# Editing a minibinder against a plant leucine-rich repeat protein

Our target is a protein from Triticinae, the wheat group of grasses, with leucine-rich repeats and a plant-type N-terminal domain. The sequence we use may cover only part of it.

Target sequence: MSAAVLFACILYAKSADLNSDKQALLAFPASLPHGRKLNWSSTTPVCTSWLGVKCTPDNSRVHTLCLPALGLFGPIPLDTLGKLDAQEVLSLRSNRLTVELPPDVGSIPSLHSLYLQHNNLCGIIPTTLSSSLTFLDLCYNTFDGEIPLSVQNLTGLTAILLQNNSLSGPIPDLRLAK

We begin with a minibinder of 78 residues.

Starting design: MKKLKKTKDGNFIFEEKDEKTGKINSVYRLKGVKNLYDLAQVLYRGFGFSKEQIKEFYKKYKLDTKKIDEYYEKIKEI

Structure prediction before any mutation:
């Protein structure tokens, strides 16, 4: 392969953009067979017309997705919301979401605040969580096992709410942050 | 409702575990008072405080109350 061809491939490699965010969002409700329609359409502007969506100030990326209390049902699918890698706020609280928290959602690199309280999520709390997290609410679910010790490494974490789950074992020392 | 404890480093913590079963009943951690918005969120969602109770809590601990109405409206949207 010539250097010119390799160089051209690098120059045309696309970082994630609003269109890739839009495709990730469209994939999310296709995997939820029960719940309200979100009125998301490929023909409407994502930053101004899509329920629960808020973009960065320059409208270049999805920043916030909040879909509380909409009767959403079923598992959170892999390779949908987890691709929103500029997203800072995710709320799916007060729905009927099931199965485990997908590992790609909990580790969204820019994720600052995660609100999943009041669902039917189960399984373990993922051991790999975004290092950018400052607020984590998983209360009123069916998470089990132990609180992962890795939460001690989330030095920006200011609030964690885990009540009303099936968690057990030791509570990590969350006083490591200065 | 059980009382938050203020630590020497300015955090608020509350942790409760059922000693008989080992089940974790409550875990709240509030890192300091540097993020007054996050404190309001925990009081609202974790402790069920009304806006007025949040104001009273902030007054009790001599925290800035000026933006509580703004925080409350933002919290309700999430």
């Amino acid at each position: 392969m010539s250097a010119a061809v390799l160089f051209a491939c690098i120059l045309y490699a696309k970082s994630a953009d609003l269109n890739s965010d839009k495709q990730a969002l469209l994939a999310f409700p296709a995997s939820l067979p029960h719940g309200r329609k979100l009125n998301w359409s490929s023909t409407t502007p994502v930053c101004t017309s899509w329920l629960g969506v808020k973009c960065t100030p320059d409208n270049s990326r999805v920043h916030t997705l909040c879909l509380p209390a909409l009767g959403l049902f079923g598992p959170i699918p892999l390779d949908t919301l987890g691709k929103l890698d500029a997203q800072e706020v995710l709320s799916l609280r007060s729905n009927r979401l099931t199965v485990e928290l997908p590992p790609d959602v909990g580790s969204i690199p820019s994720l600052h605040s995660l609100y999943l309280q009041h669902n039917n999520l189960c399984g373990i709390i993922p051991t790999t969580l975004s290092s950018s997290l400052t607020f984590l609410d998983l209360c009123y679910n069916t998470f089990d096992g132990e609180i992962p010790l890795s939460v001690q490494n989330l030095t920006g974490l200011t609030a964690i709410l885990l009540q009303n789950n099936s968690l057990s074992g030791p509570i990590p020392d969350l006083r490591l942050a200065k | 409702m059980k009382k938050l404890k203020k630590t020497k480093d300015g955090n608020f913590i509350f942790e409760e575990k059922d000693e008989k079963t080992g089940k974790i009943n409550s875990v709240y951690r509030l890192k300091g008072v540097k993020n007054l918005y996050d404190l309001a969120q925990v009081l609202y969602r974790g402790f069920g405080f009304s806006k007025e109770q949040i104001k009273e809590f902030y007054k009790k601990y001599k925290l800035d109350t000026k933006k509580i109405d703004e925080y409350y409206e933002k919290i309700k949207e999430i």

The site has two neighboring parts. The binder's third strand pairs with the target's backbone at I160 and L162, near the target's I171 and L174. The binder's first helix lies across a face bearing the target's R93, Y115 and F135.

Keep in mind that every structure and every effect on binding here is computed, and none is measured in a laboratory.

## Trial 1: R to V at position 29, D to Q at position 38, R to Y at position 45

The binder's R29 pairs its backbone with the target's I160 and reaches L174 and R175. Its D38 touches the target's F135 and hydrogen-bonds to T158, while its R45 lies against the target's R93.

Predicted binding is improved, and we carry all three edits forward. V29 keeps the pairing and rests on the target's I160 and L174, Q38 repeats the old contacts, and Y45 meets R93 and Y115. Removing positive charges from beside target arginines plausibly helps, though we cannot divide the credit.

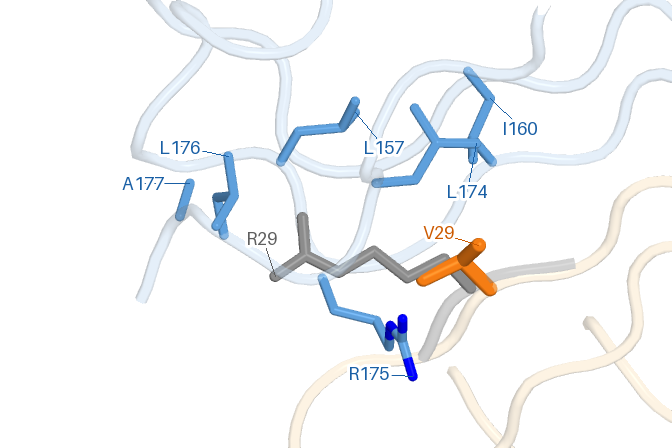
R to V at position 29 beside the target's I160, L174 and R175, with the old side chain gray, the new one orange and target residues blue. In every panel, a dashed line is a polar contact in that particular model; a bond that most other predictions lack is treated as absent in the text.

## Trial 2: K to N at position 23, V to I at position 29

The binder's K23 only grazes the target's N165 to L167, and V29 sits on I160 and L174.

Predicted binding is essentially unchanged, so neither edit stays. N23 hydrogen-bonds to the backbone of the target's N165, but I29 is nearly out of contact. The strand slips, with the binder's S26 and Y28 now pairing with L162 and I160. Gains and losses may cancel.

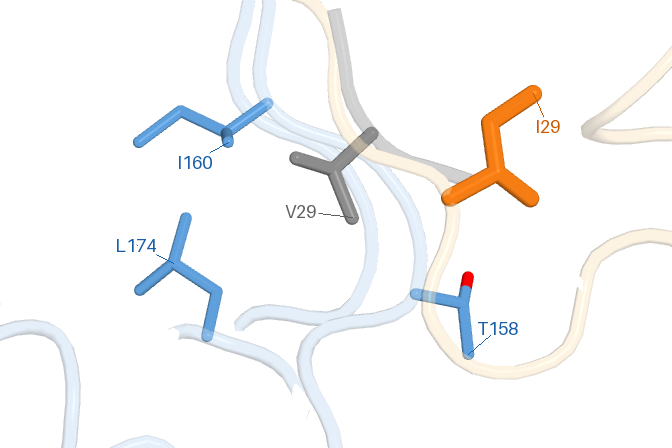
V to I at position 29, with the target's T158, I160 and L174.

## Trial 3: E to Q at position 77

The binder's E77, in its third helix, brushes the target's C66 and P68.

The variant is about level by the score, and we leave it. Q77 is just as peripheral, so the charge here probably matters little.

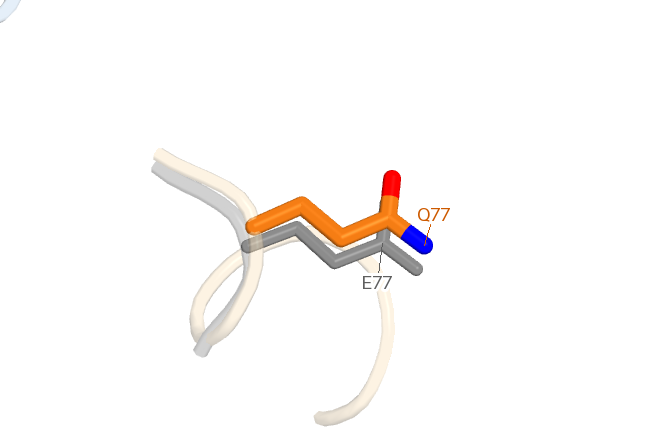
E to Q at position 77, with no target residue close enough to draw.

## Trial 4: N to Q at position 25, K to I at position 31, Q to V at position 41

The binder's N25 lightly touches the target's Q163 and N164. K31 pairs with the backbone of T158 and hydrogen-bonds to those of L157, L174 and A177. Q41 hydrogen-bonds to the target's Y115 and touches F135.

This variant comes out far behind in the prediction and is discarded. It has no reliable placement on the target. Isoleucine and valine cannot make side-chain hydrogen bonds, which may explain the loss, but no edit is isolated.

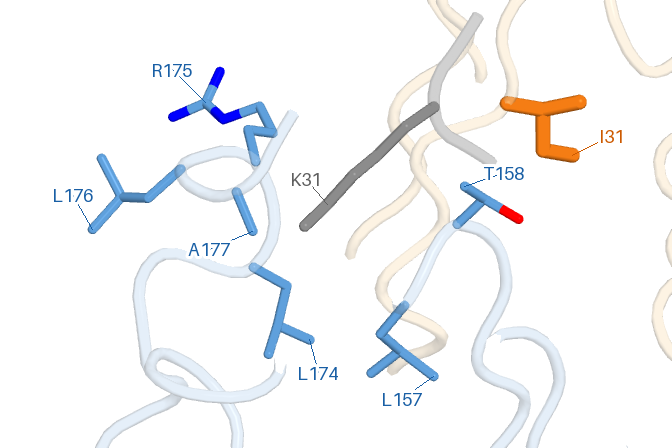
K to I at position 31, laid onto the earlier design's pose, with the target's L157, T158, L174 and A177.

## Trial 5: Y to F at position 28, V to I at position 29

The binder's Y28 leans on the target's Q163, and V29 on I160 and L174.

Predicted affinity hardly moves, and we keep the best design so far. F28 touches the target's L161, while I29 holds the backbone pairing and reaches L174 and R175. These conservative swaps appear to be tolerated.

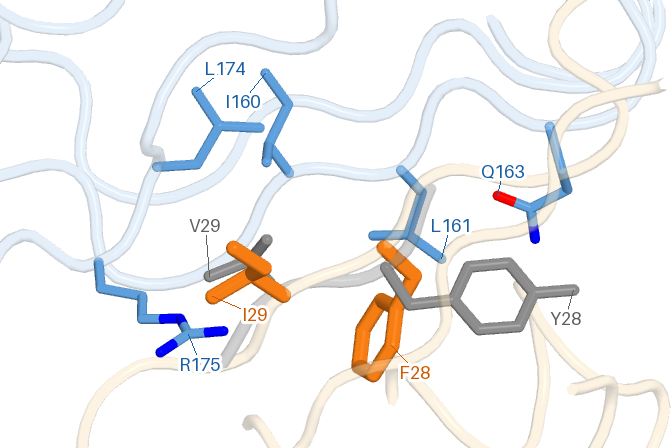
Y to F at position 28 and V to I at position 29, with the target's I160, L161, Q163 and L174.

## Trial 6: E to F at position 15, Y to R at position 45

The binder's E15 rests on the target's I171, and Y45 on R93 and Y115.

Together the edits are expected to hurt, so we drop them. F15 still touches I171, though the binder's V27 no longer does. R45 again puts a positive charge beside the target's R93. That repulsion would fit trial 1, but F15 may share the blame.

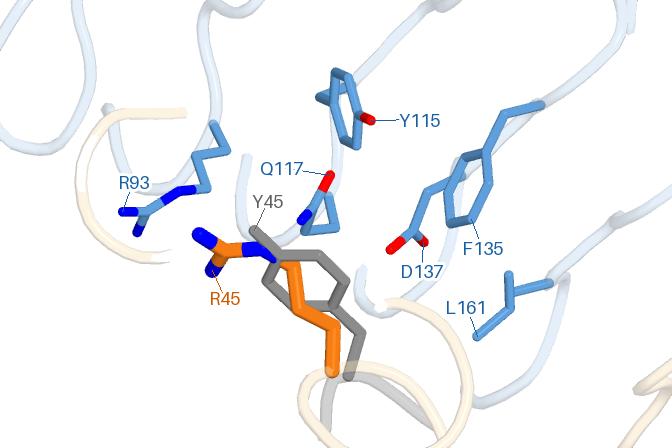
Y to R at position 45, with the target's R93, Y115 and Q117.

## Trial 7: L to P at position 30, K to Q at position 31

In the loop after the third strand, the binder's L30 skims the target's T158 and A159, and K31 bonds to the nearby target backbone.

Predicted binding is reduced, and we keep neither edit. P30 makes only glancing contact, Q31 makes nothing steady, and the binder's V29 loses its pairing with I160. Proline may distort the strand's end, or glutamine may fail to replace the long, charged lysine.

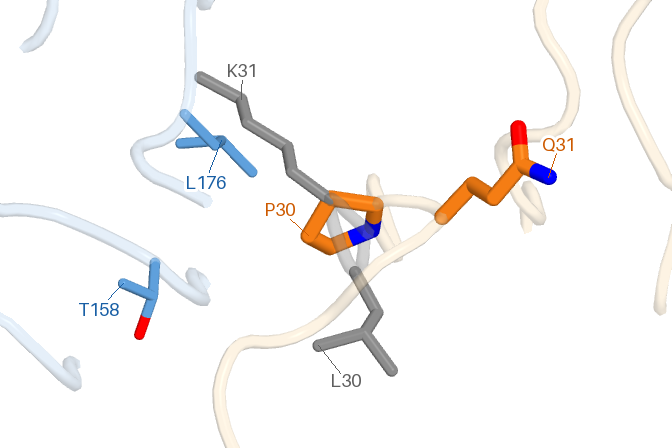
L to P at position 30 and K to Q at position 31, with the old binder laid onto the new pose beside the target's T158 and L176.

## Trial 8: V to K at position 27, K to N at position 31

The binder's V27 pairs with the target's L162 and nestles against it and I171. K31 has the backbone bonds we just discussed.

The result is far inferior by the score, and we set it aside. No dependable complex emerges. Lysine probably suits that nonpolar pocket poorly, and asparagine may be too short to do K31's job.

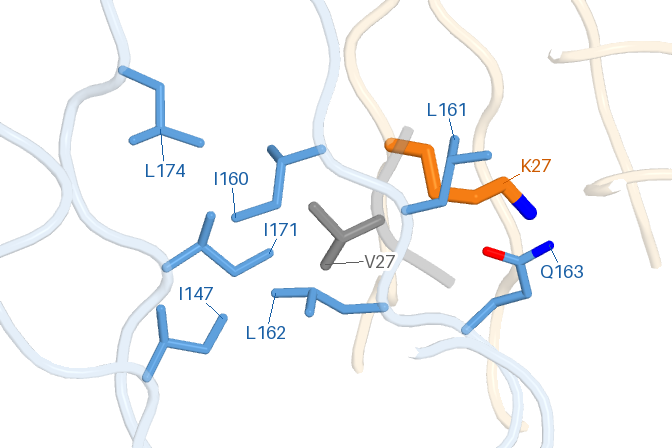
V to K at position 27, with the target's I160, L162 and I171.

## Trial 9: V to H at position 29, Y to R at position 45

The binder's V29 covers the target's I160 and L174, while Y45 contacts R93 and Y115.

Predicted affinity is much lower, so both edits go. The binder's position becomes uncertain. R45 also appears in the milder loss of trial 6, which suggests, without proving, that histidine's polar ring adds a penalty on this nonpolar patch.

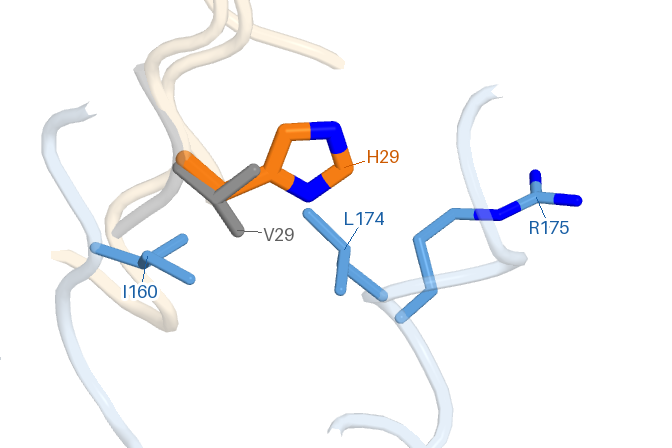
V to H at position 29, with the target's I160, L174 and R175.

## Trial 10: I to E at position 24

The binder's I24 sits among the target's I147, L167, S168 and I171, and pairs its backbone with L167.

This edit comes out behind in the prediction, and I24 stays. E24 retains only a faint touch on I171, and the binder's E15 and K17 lose their contacts too. With just one edit, the inference is cleaner: a charged carboxylate is a poor substitute in this largely hydrophobic pocket.

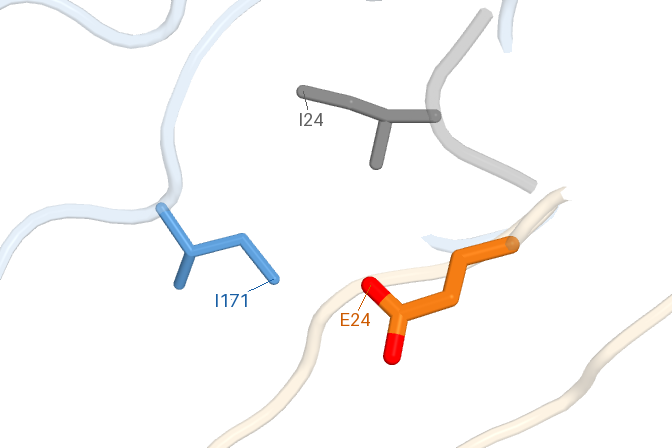
I to E at position 24, with the old binder laid onto the new pose beside the target's I171.

## Trial 11: Y to V at position 28, Q to D at position 38

The binder's Y28 touches the target's Q163. Q38 touches F135 and hydrogen-bonds to T158.

The pair is superior by the score, giving a new best design so far. V28 meets the target's L161, the binder's L30 settles on A159, and D38 preserves the glutamine's contacts. Valine may fit well against L161 in this alignment, but the restored aspartate could also contribute.

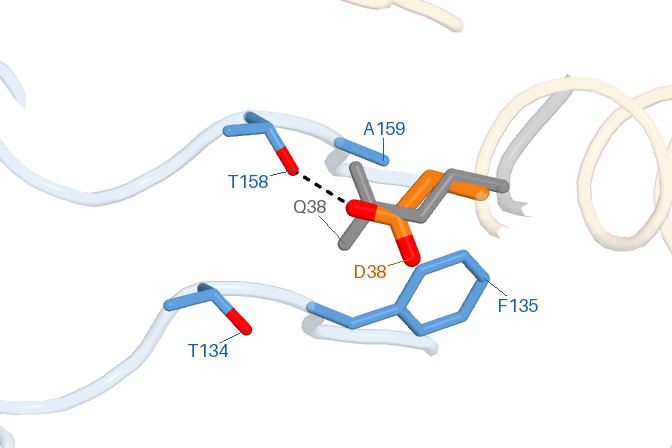
Q to D at position 38, with the target's F135 and T158.

## Trial 12: S to A at position 26, Y to W at position 71

The binder's S26 just reaches the target's Q163, and Y71, in the third helix, has no lasting contact.

Predicted affinity is higher, and we adopt both edits. A26 and W71 engage the target no more than their predecessors, although the binder's V42 regains contact with F135. The contacts do not really explain this gain.

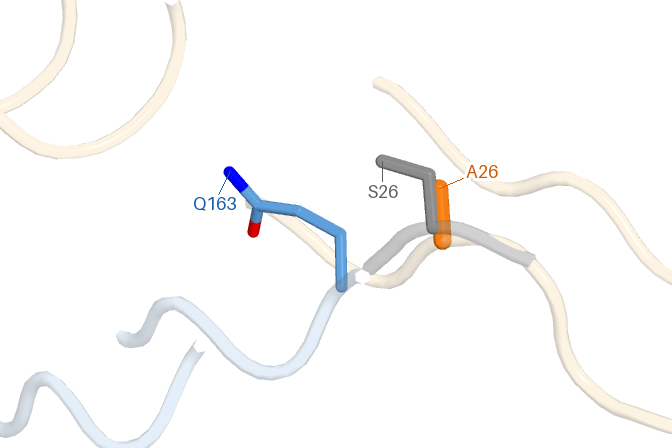
S to A at position 26, with the target's Q163.

## Trial 13: V to A at position 27, V to G at position 29

The binder's V27 lies on the target's L162 and I171, and V29 on I160 and L174.

The variant is inferior by the score, so the valines remain. Both backbone pairings survive, but the side-chain packing disappears. Pairing alone apparently cannot make up for that, and glycine may also loosen the strand.

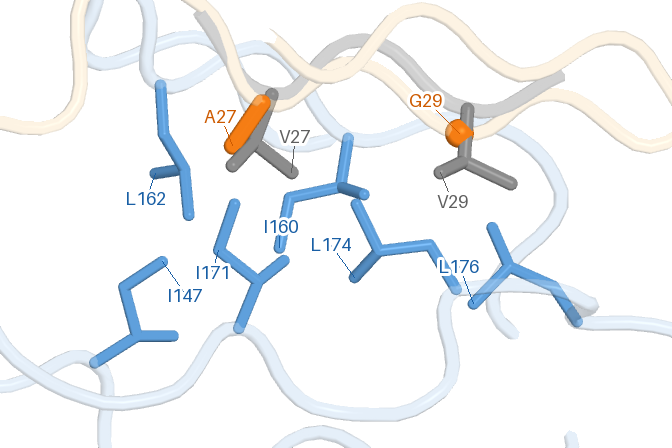
V to A at position 27 and V to G at position 29, with the target's I160, L162, I171 and L174.

## Trial 14: V to Y at position 28

In the best design so far, the binder's V28 only grazes the target's I160, L161 and Q163.

This edit is expected to help, and we keep it. Y28 now pairs with the target's I160 and rests on I160 and L174, taking over V29's role. The strand shifts by one residue, so A26 replaces V27 as the partner of L162. The ring probably covers the hydrophobic patch well. Since tyrosine loses to valine within the pair of edits in trial 11, and a similar slip brings no gain in trial 2, the benefit likely depends on the surrounding sequence.

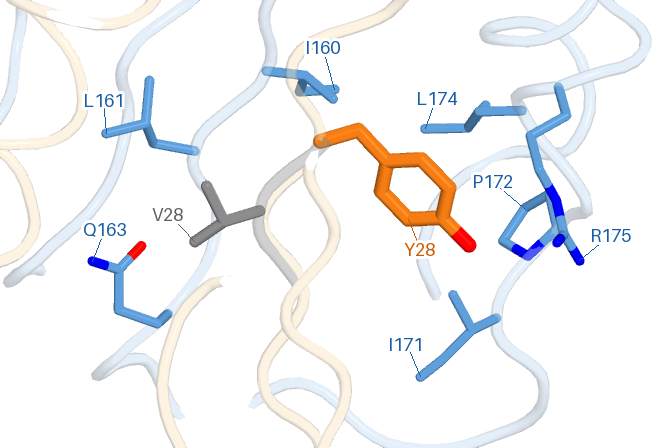
V to Y at position 28, with the target's I160, L161, Q163 and L174.

## Trial 15: E to P at position 16, V to R at position 42

The binder's E16 has only slight contact with the target's I171, while V42 is tucked against F135 and L161.

Predicted binding is sharply reduced, and we reject the pair. There is no trustworthy pose to inspect. Arginine may crowd a nonpolar spot, proline may disrupt the binder's second strand, or both.

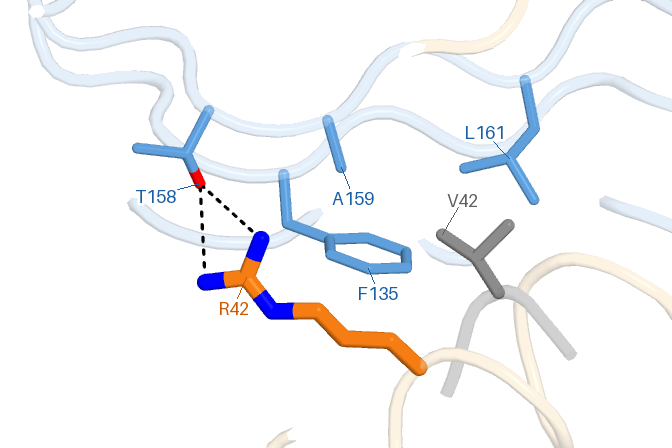
V to R at position 42, with the target's F135 and L161.

## What this target wants

The overall best design comes from trial 14. It is far superior to the start by the score, with a confidently predicted interface.

Final design: MKKLKKTKDGNFIFEEKDEKTGKINAVYVLKGVKNLYDLAQVLYYGFGFSKEQIKEFYKKYKLDTKKIDEWYEKIKEI

Its net edits are S to A at position 26, R to V at position 29, R to Y at position 45 and Y to W at position 71.

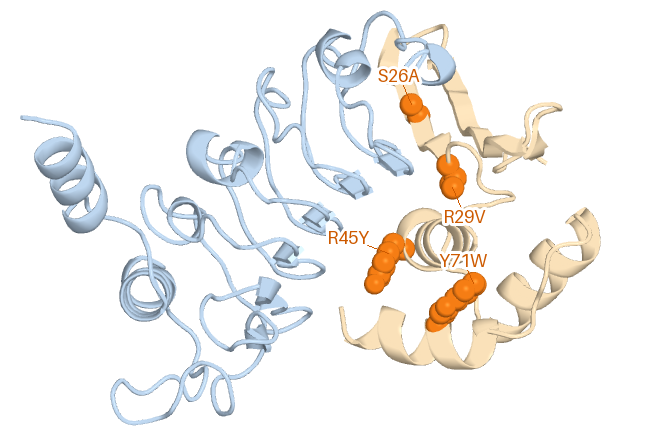
The final complex, with the target pale blue, the binder pale orange and side chains that differ from the start as orange spheres.

The predictions favor a paired strand backed by hydrophobic side chains. The binder's I24 fills the pocket at the target's I147, L167 and I171. The binder's A26, Y28 and L30 pair with L162, I160 and T158, with Y28 covering I160 and L174, and V27 resting on L161.

On the binder's helix, they favor nonpolar V42 against the target's F135 and L161, and uncharged, aromatic Y45 beside R93. Polar D38 and Q41 supply hydrogen bonds to the target's T158 and Y115.

The clearest thing to avoid is a negative charge at binder position 24. With less certainty, because the edits come in groups, the predictions disfavor positive charges at 27, 42 and 45, histidine at 29, shrinking both 27 and 29, and proline at 16 or 30. Replacing K31 also accompanies losses in the earlier alignment. Finally, check the strand's alignment after every edit, because a one-residue shift changes what each side chain faces.